Tuning a minibinder against a DUF2442 domain protein

The starting design was a 74-residue, largely helical minibinder, modeled with its second and third helices and a loop lying against a DUF2442 domain-containing protein from a Caldilineaceae bacterium. All structures and binding effects here were computed, and none was tested experimentally.

Target sequence: MNLETFVNVVSAEVVGPYQIRLTFDDGLERVIDFREVLHGPVFAPLHDQTIFAQVTVNQDTGTIEWPTGADFSPVVLHDWPDYVEVLKQQQRHLAVV

Starting binder: SMTTEELVAEIKARLEAAKKKGLPRKVGGLANADEVIAYIDEYGSEFSAEELEKMLQIVIAHIPLDLRKKAAQQ

Predicted starting complex, target first:
Amino acid sequence: MNLETFVNVVSAEVVGPYQIRLTFDDGLERVIDFREVLHGPVFAPLHDQTIFAQVTVNQDTGTIEWPTGADFSPVVLHDWPDYVEVLKQQQRHLAVV
Amino acid sequence: SMTTEELVAEIKARLEAAKKKGLPRKVGGLANADEVIAYIDEYGSEFSAEELEKMLQIVIAHIPLDLRKKAAQQ
Repeated sequence: MNLETFVNVVSAEVVGPYQIRLTFDDGLERVIDFREVLHGPVFAPLHDQTIFAQVTVNQDTGTIEWPTGADFSPVVLHDWPDYVEVLKQQQRHLAVV
Repeated sequence: SMTTEELVAEIKARLEAAKKKGLPRKVGGLANADEVIAYIDEYGSEFSAEELEKMLQIVIAHIPLDLRKKAAQQ
């Protein structure tokens, strides 16, 4: 997948405590568990389930975002298995507090 | 294939270039490019070259997202 490309999220449905079912405009469907990547100043507020559940698809960016301003690149979401372990390691460093 | 030192330098160069364009304000789990640069300065030696390549891909992937957000606010 070209990292600067045209893949867009077209739907997002919360299906678990930290789990979202995403569909993309190329037909891919993916359920992502975000629990282990919700640390650091941008993502730590999303541990609050009432905030996490307010995820929306922004049609101008083609990706999900939360009211806090947190978001993910649609390419990273689309290819999640390629990036999740690096994201988890980053979170371990940021989760000290 | 890039060395870990070259990958760290490339990640930082991309973030510095984005800062000059007023991007990005939120990158990964950190609030701004300066925090990501500080993170890489502190923890970058703990990652393999393969892991740093993935981090570079994440940084690169976020720049177009920030550009689209900026354009939508125009």

The binder's third helix ran from the target's Tyr83, Val86 and Leu87 across to its Thr61 and Asp71. The second helix met the target's His93, and the loop touched the target's Val42 and Leu94. Each candidate was a mutation of the incumbent, the best design so far.

Relative to the starting design, alanine 61 to lysine was predicted to strongly disfavor complex formation. Ala61, in the binder's third helix, had hydrogen-bonded through its backbone to the target's Ser73. The variant could not be placed reliably on the target, possibly because so close an approach left no room for a long, charged side chain.

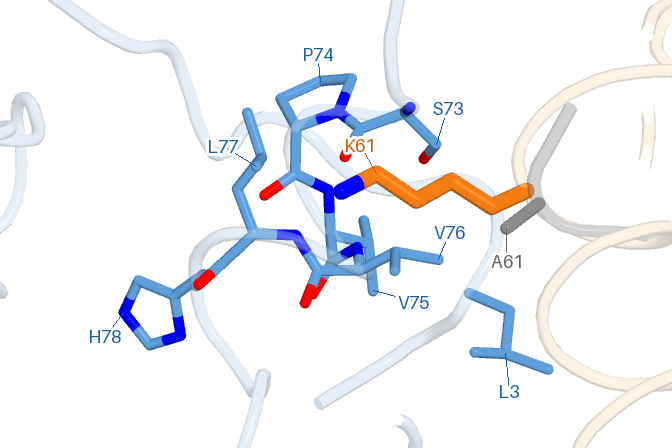
Alanine 61 (gray) to lysine (orange), overlaid on the earlier pose, with target residues including Ser73, Pro74 and Val76 in blue. Here and below, any dashes link polar atoms that lie close in one sampled model; only those that persist from model to model count as bonds in the text.

In terms of predicted binding, alanine 31 to proline was an improvement over the incumbent. Both versions of this loop residue only grazed the target's Pro41 and Val42. Elsewhere, the binder's Arg25 gained a salt bridge to the target's Asp71, and the binder's Tyr39 and His62 gained hydrogen bonds to the target backbone at Gln90 and Ser73, respectively. Proline restricts backbone motion and may have settled the loop into a useful shape. The mutation was kept.

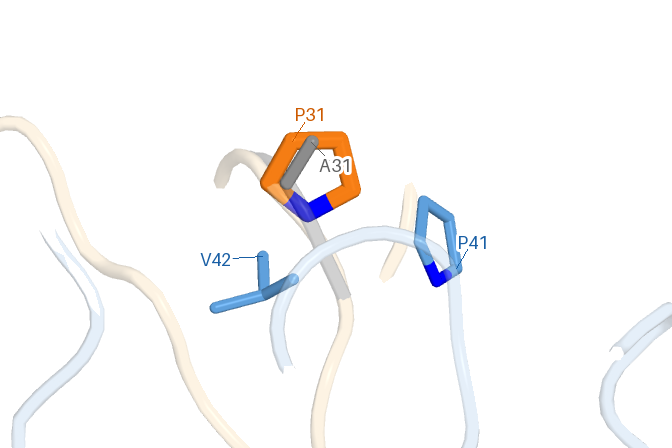
Alanine 31 to proline, beside the target's Pro41 and Val42.

The computed binding verdict on isoleucine 58 to alanine was that it was much worse. Ile58, in the binder's third helix, had rested against the target's Tyr83 and Leu87, and without it no dependable bound arrangement emerged. Alanine was probably too small to cover that hydrophobic patch.

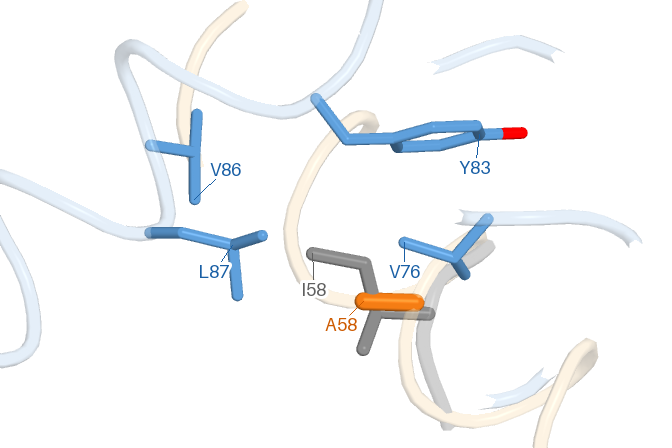
Isoleucine 58 to alanine, overlaid on the earlier pose, with the target's Tyr83, Val86 and Leu87.

For the histidine 62 to tryptophan candidate, the interface was predicted to bind worse. The third-helix histidine had hydrogen-bonded to the backbone of the target's Ser73. Tryptophan instead bonded to the target's Asp71 and lay against its Phe72, Ser73 and Val76. Although some packing was gained elsewhere, the binder lost its Arg25 salt bridge and its Tyr39 contacts with the target's Leu94 and Gln90 backbone. The larger ring may have fitted locally at the expense of the wider interface.

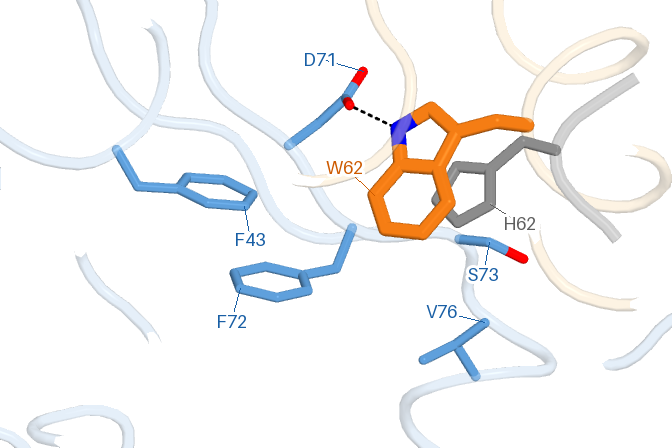
Histidine 62 to tryptophan, with the target's Asp71, Phe72, Ser73 and Val76.

As for leucine 65 to histidine, the binder ended up with far weaker modeled binding. The leucine, also in the third helix, had nestled against the target's Thr61 and Thr63. Histidine kept Thr61, traded Thr63 for the target's Pro74 and hydrogen-bonded to its Asp71. Meanwhile, the binder's Arg25, Lys26 and Lys54 lost contacts with the target's Asp71, Val42 and Asp82, respectively. A new polar bond apparently could not replace leucine's nonpolar fit.

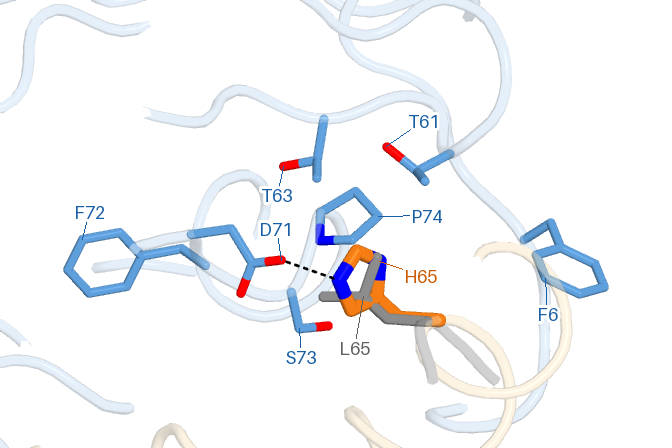
Leucine 65 to histidine, with the target's Thr61, Thr63, Asp71 and Pro74.

Checked in silico, lysine 69 to leucine looked like a major downgrade. Lys69, late in the binder's third helix, had leaned on the target's Thr61 and formed a salt bridge with its Asp71. The variant had no trustworthy placement, suggesting that the charge pairing, which leucine cannot supply, helped anchor this end of the helix.

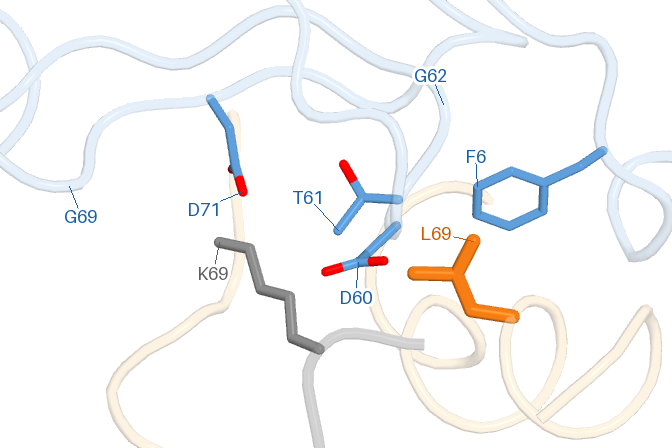
Lysine 69 to leucine, overlaid on the earlier pose, near the target's Thr61 and Asp71.

Relative to the incumbent, glycine 28 to phenylalanine was predicted to strongly favor complex formation. The loop glycine had hardly reached the target. Phenylalanine packed against the target's Leu87 and Gln90, with its backbone hydrogen-bonding to Gln90 and Gln91. The binder's Phe47 also gained contact with the target's Val86 and Gln90, and the binder's Pro31 with the target's Pro41, although the Arg25 salt bridge disappeared. The ring likely covered unused surface on the target helix. This candidate became the incumbent.

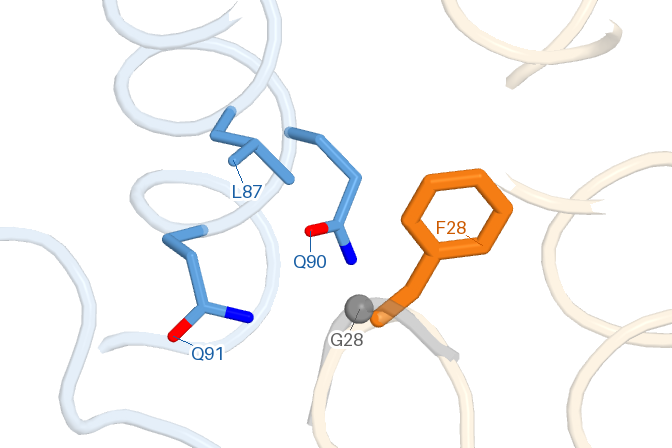
Glycine 28 to phenylalanine, with the target's Leu87, Gln90 and Gln91.

In terms of expected binding, proline 64 to glutamate was a step forward. Both residues touched the target's Phe6, and some contacts elsewhere were lost, including the hydrogen bond from the binder's Ala61 to the target's Ser73, so the contacts did not explain the gain. Removing a proline may have eased strain in the third helix. Glu64 joined Pro31 and Phe28 in the incumbent.

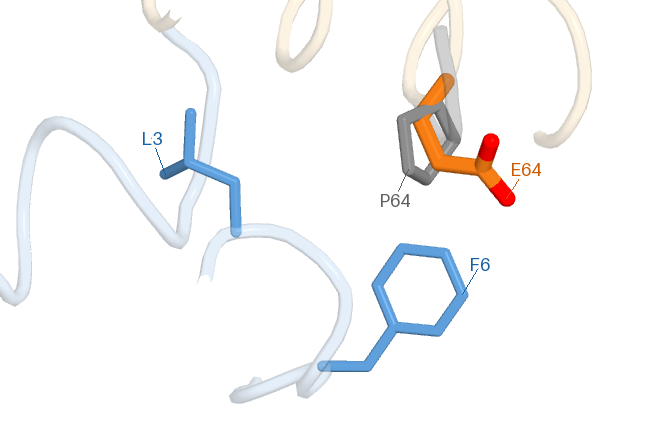
Proline 64 to glutamate, with the target's Leu3 and Phe6.

The modeled verdict on glutamate 46 to serine was that binding held steady. The second-helix glutamate had hydrogen-bonded to the target's His93, which the shorter serine only brushed. That bond seemed dispensable, but with nothing gained, the incumbent stayed.

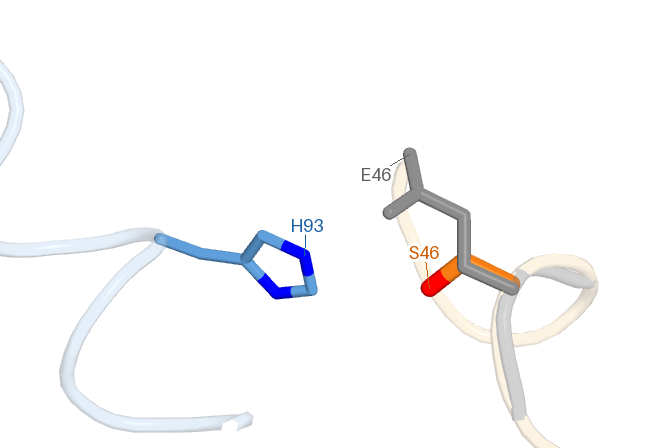
Glutamate 46 to serine, beside the target's His93.

For the arginine 68 to lysine candidate, the interface was predicted to bind about the same. Lysine preserved this third-helix position's packing on the target's Thr61 and the hydrogen bond to that residue's backbone, while giving up arginine's contacts with the target's Phe6 and Asn8. Either long, positive side chain appeared adequate, and arginine was retained.

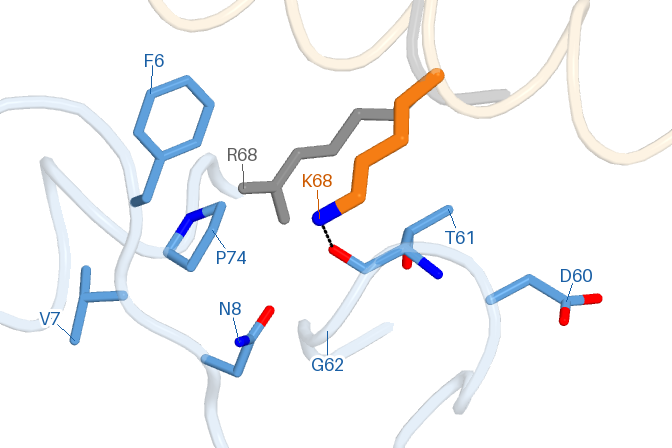
Arginine 68 to lysine, with the target's Phe6, Asn8 and Thr61.

As for changing phenylalanine 28 back to glycine, the binder ended up binding worse in the model. The loop's backbone hydrogen bonds to the target's Gln90 and Gln91 survived. The ring's packing on Leu87 and Gln90 vanished, however, as did that of the binder's Phe47 on the target's Val86 and Gln90. This pointed to side-chain packing as an important part of phenylalanine's benefit, and it stayed.

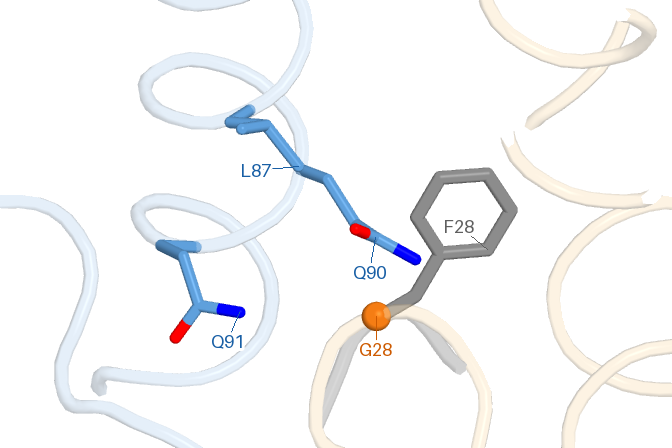
Phenylalanine 28 to glycine, with the target's Leu87, Gln90 and Gln91.

Checked computationally, glutamate 51 to arginine looked like a downgrade. The glutamate, early in the third helix, had sat against the target's Val86, whereas arginine lay on its Gln89. Despite some new packing elsewhere, the binder's Phe28 lost the target's Leu87, and the binder's Tyr39 and Glu46 lost their hydrogen bonds to the target's His93. Arginine's length or positive charge may have shifted the fit along the target helix, and it was dropped.

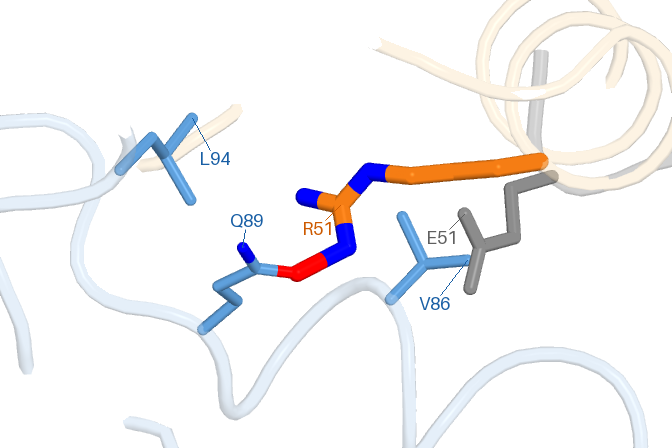
Glutamate 51 to arginine, with the target's Val86, Gln89 and Leu94.

Relative to the incumbent, tyrosine 43 to phenylalanine seemed to leave modeled complex formation unaffected. Either ring reached from the second helix to the target's His93, so the hydroxyl probably contributed little. Tyrosine remained.

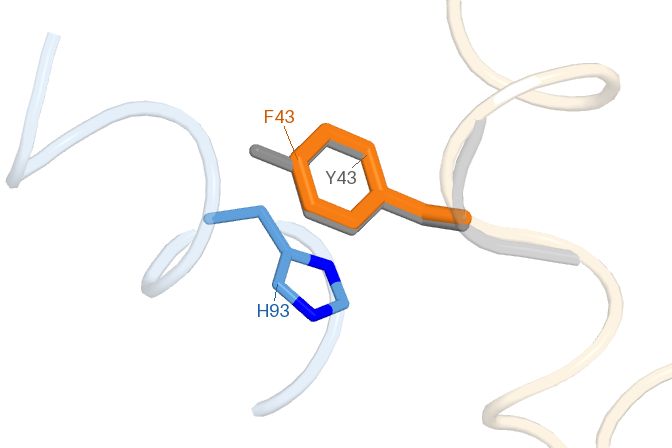
Tyrosine 43 to phenylalanine, beside the target's His93.

In terms of predicted binding, glutamate 51 to glutamine was neither a gain nor a loss. The similarly sized glutamine kept contact with the target's Val86 and added a hydrogen bond to its Gln89. A negative charge thus seemed unnecessary here, making its loss an unlikely explanation for the arginine result. The incumbent was unchanged.

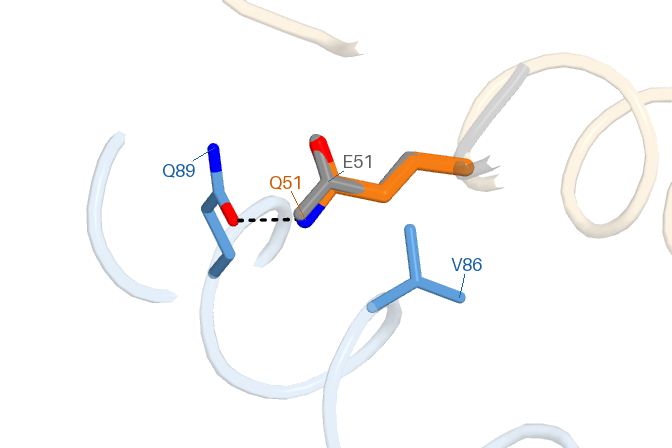
Glutamate 51 to glutamine, with the target's Val86 and Gln89.

The computed verdict on lysine 54 to leucine was essentially unchanged binding. The third-helix lysine had rested on the target's Tyr83, and leucine touched both Tyr83 and Val86. Lysine's hydrocarbon stem may already have provided enough nonpolar contact. The mutation was not carried forward.

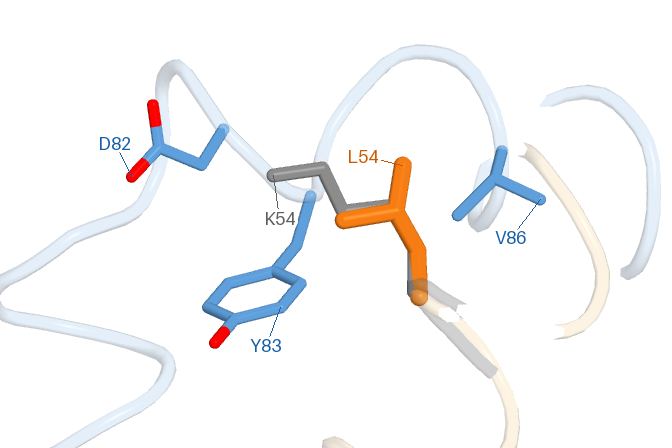
Lysine 54 to leucine, with the target's Asp82, Tyr83 and Val86.

As for glutamine 57 to isoleucine, the binder was expected to bind about as well as before. Isoleucine lost this third-helix position's hydrogen bond to the target's Tyr83 but still lay against it, while the binder's Lys54 gained a hydrogen bond to the target backbone at Asp82. Packing may have been sufficient here. The incumbent kept its glutamine.

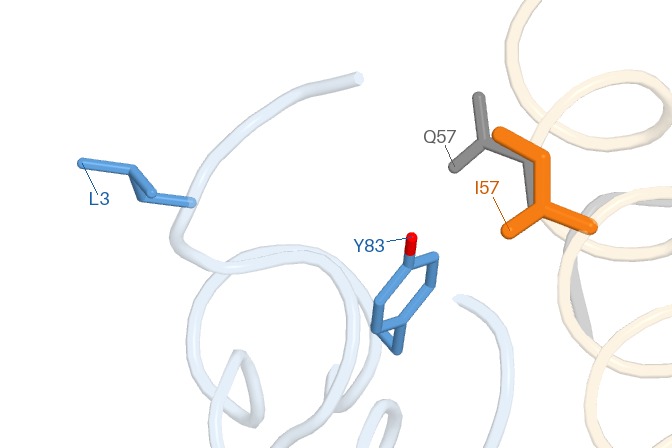
Glutamine 57 to isoleucine, with the target's Leu3 and Tyr83.

The best design overall combined alanine 31 to proline, glycine 28 to phenylalanine and proline 64 to glutamate. Its interface was modeled with confidence, and its predicted binding was far better than that of the starting design.

Final binder: SMTTEELVAEIKARLEAAKKKGLPRKVFGLPNADEVIAYIDEYGSEFSAEELEKMLQIVIAHIELDLRKKAAQQ

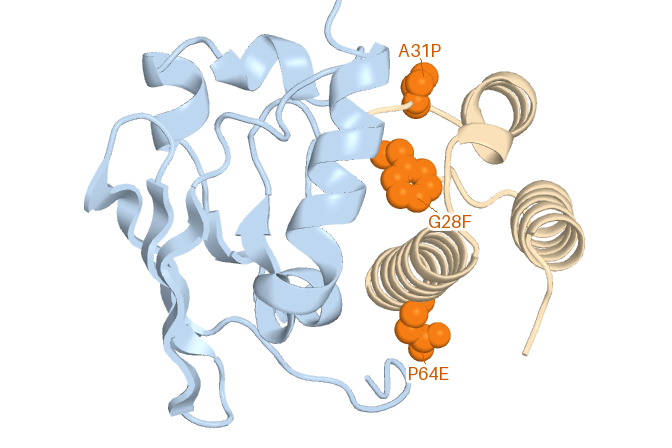
The final complex, with the target in pale blue, the binder in pale orange and the side chains that differ from the start as orange spheres.

The predictions favored a binder that covered the target helix from Tyr83 to Leu94 with substantial nonpolar side chains, especially an aromatic ring at binder position 28 and isoleucine at 58. Around the target's Thr61, Asp71 and Ser73, they favored a binder with small Ala61, hydrogen-bonding His62, nonpolar Leu65 and positively charged Lys69. Proline was preferred in the binder's loop at 31, while glutamate beat it in the helix at 64.

Binder positions 43, 46, 54, 57 and 68 each tolerated the substitution tried, and 51 accepted glutamine. The changes to avoid, according to the predictions, were stripping away side-chain bulk at 28 or 58, introducing lysine at 61, tryptophan at 62 or arginine at 51, putting a polar ring at 65, and giving up the positive charge at 69.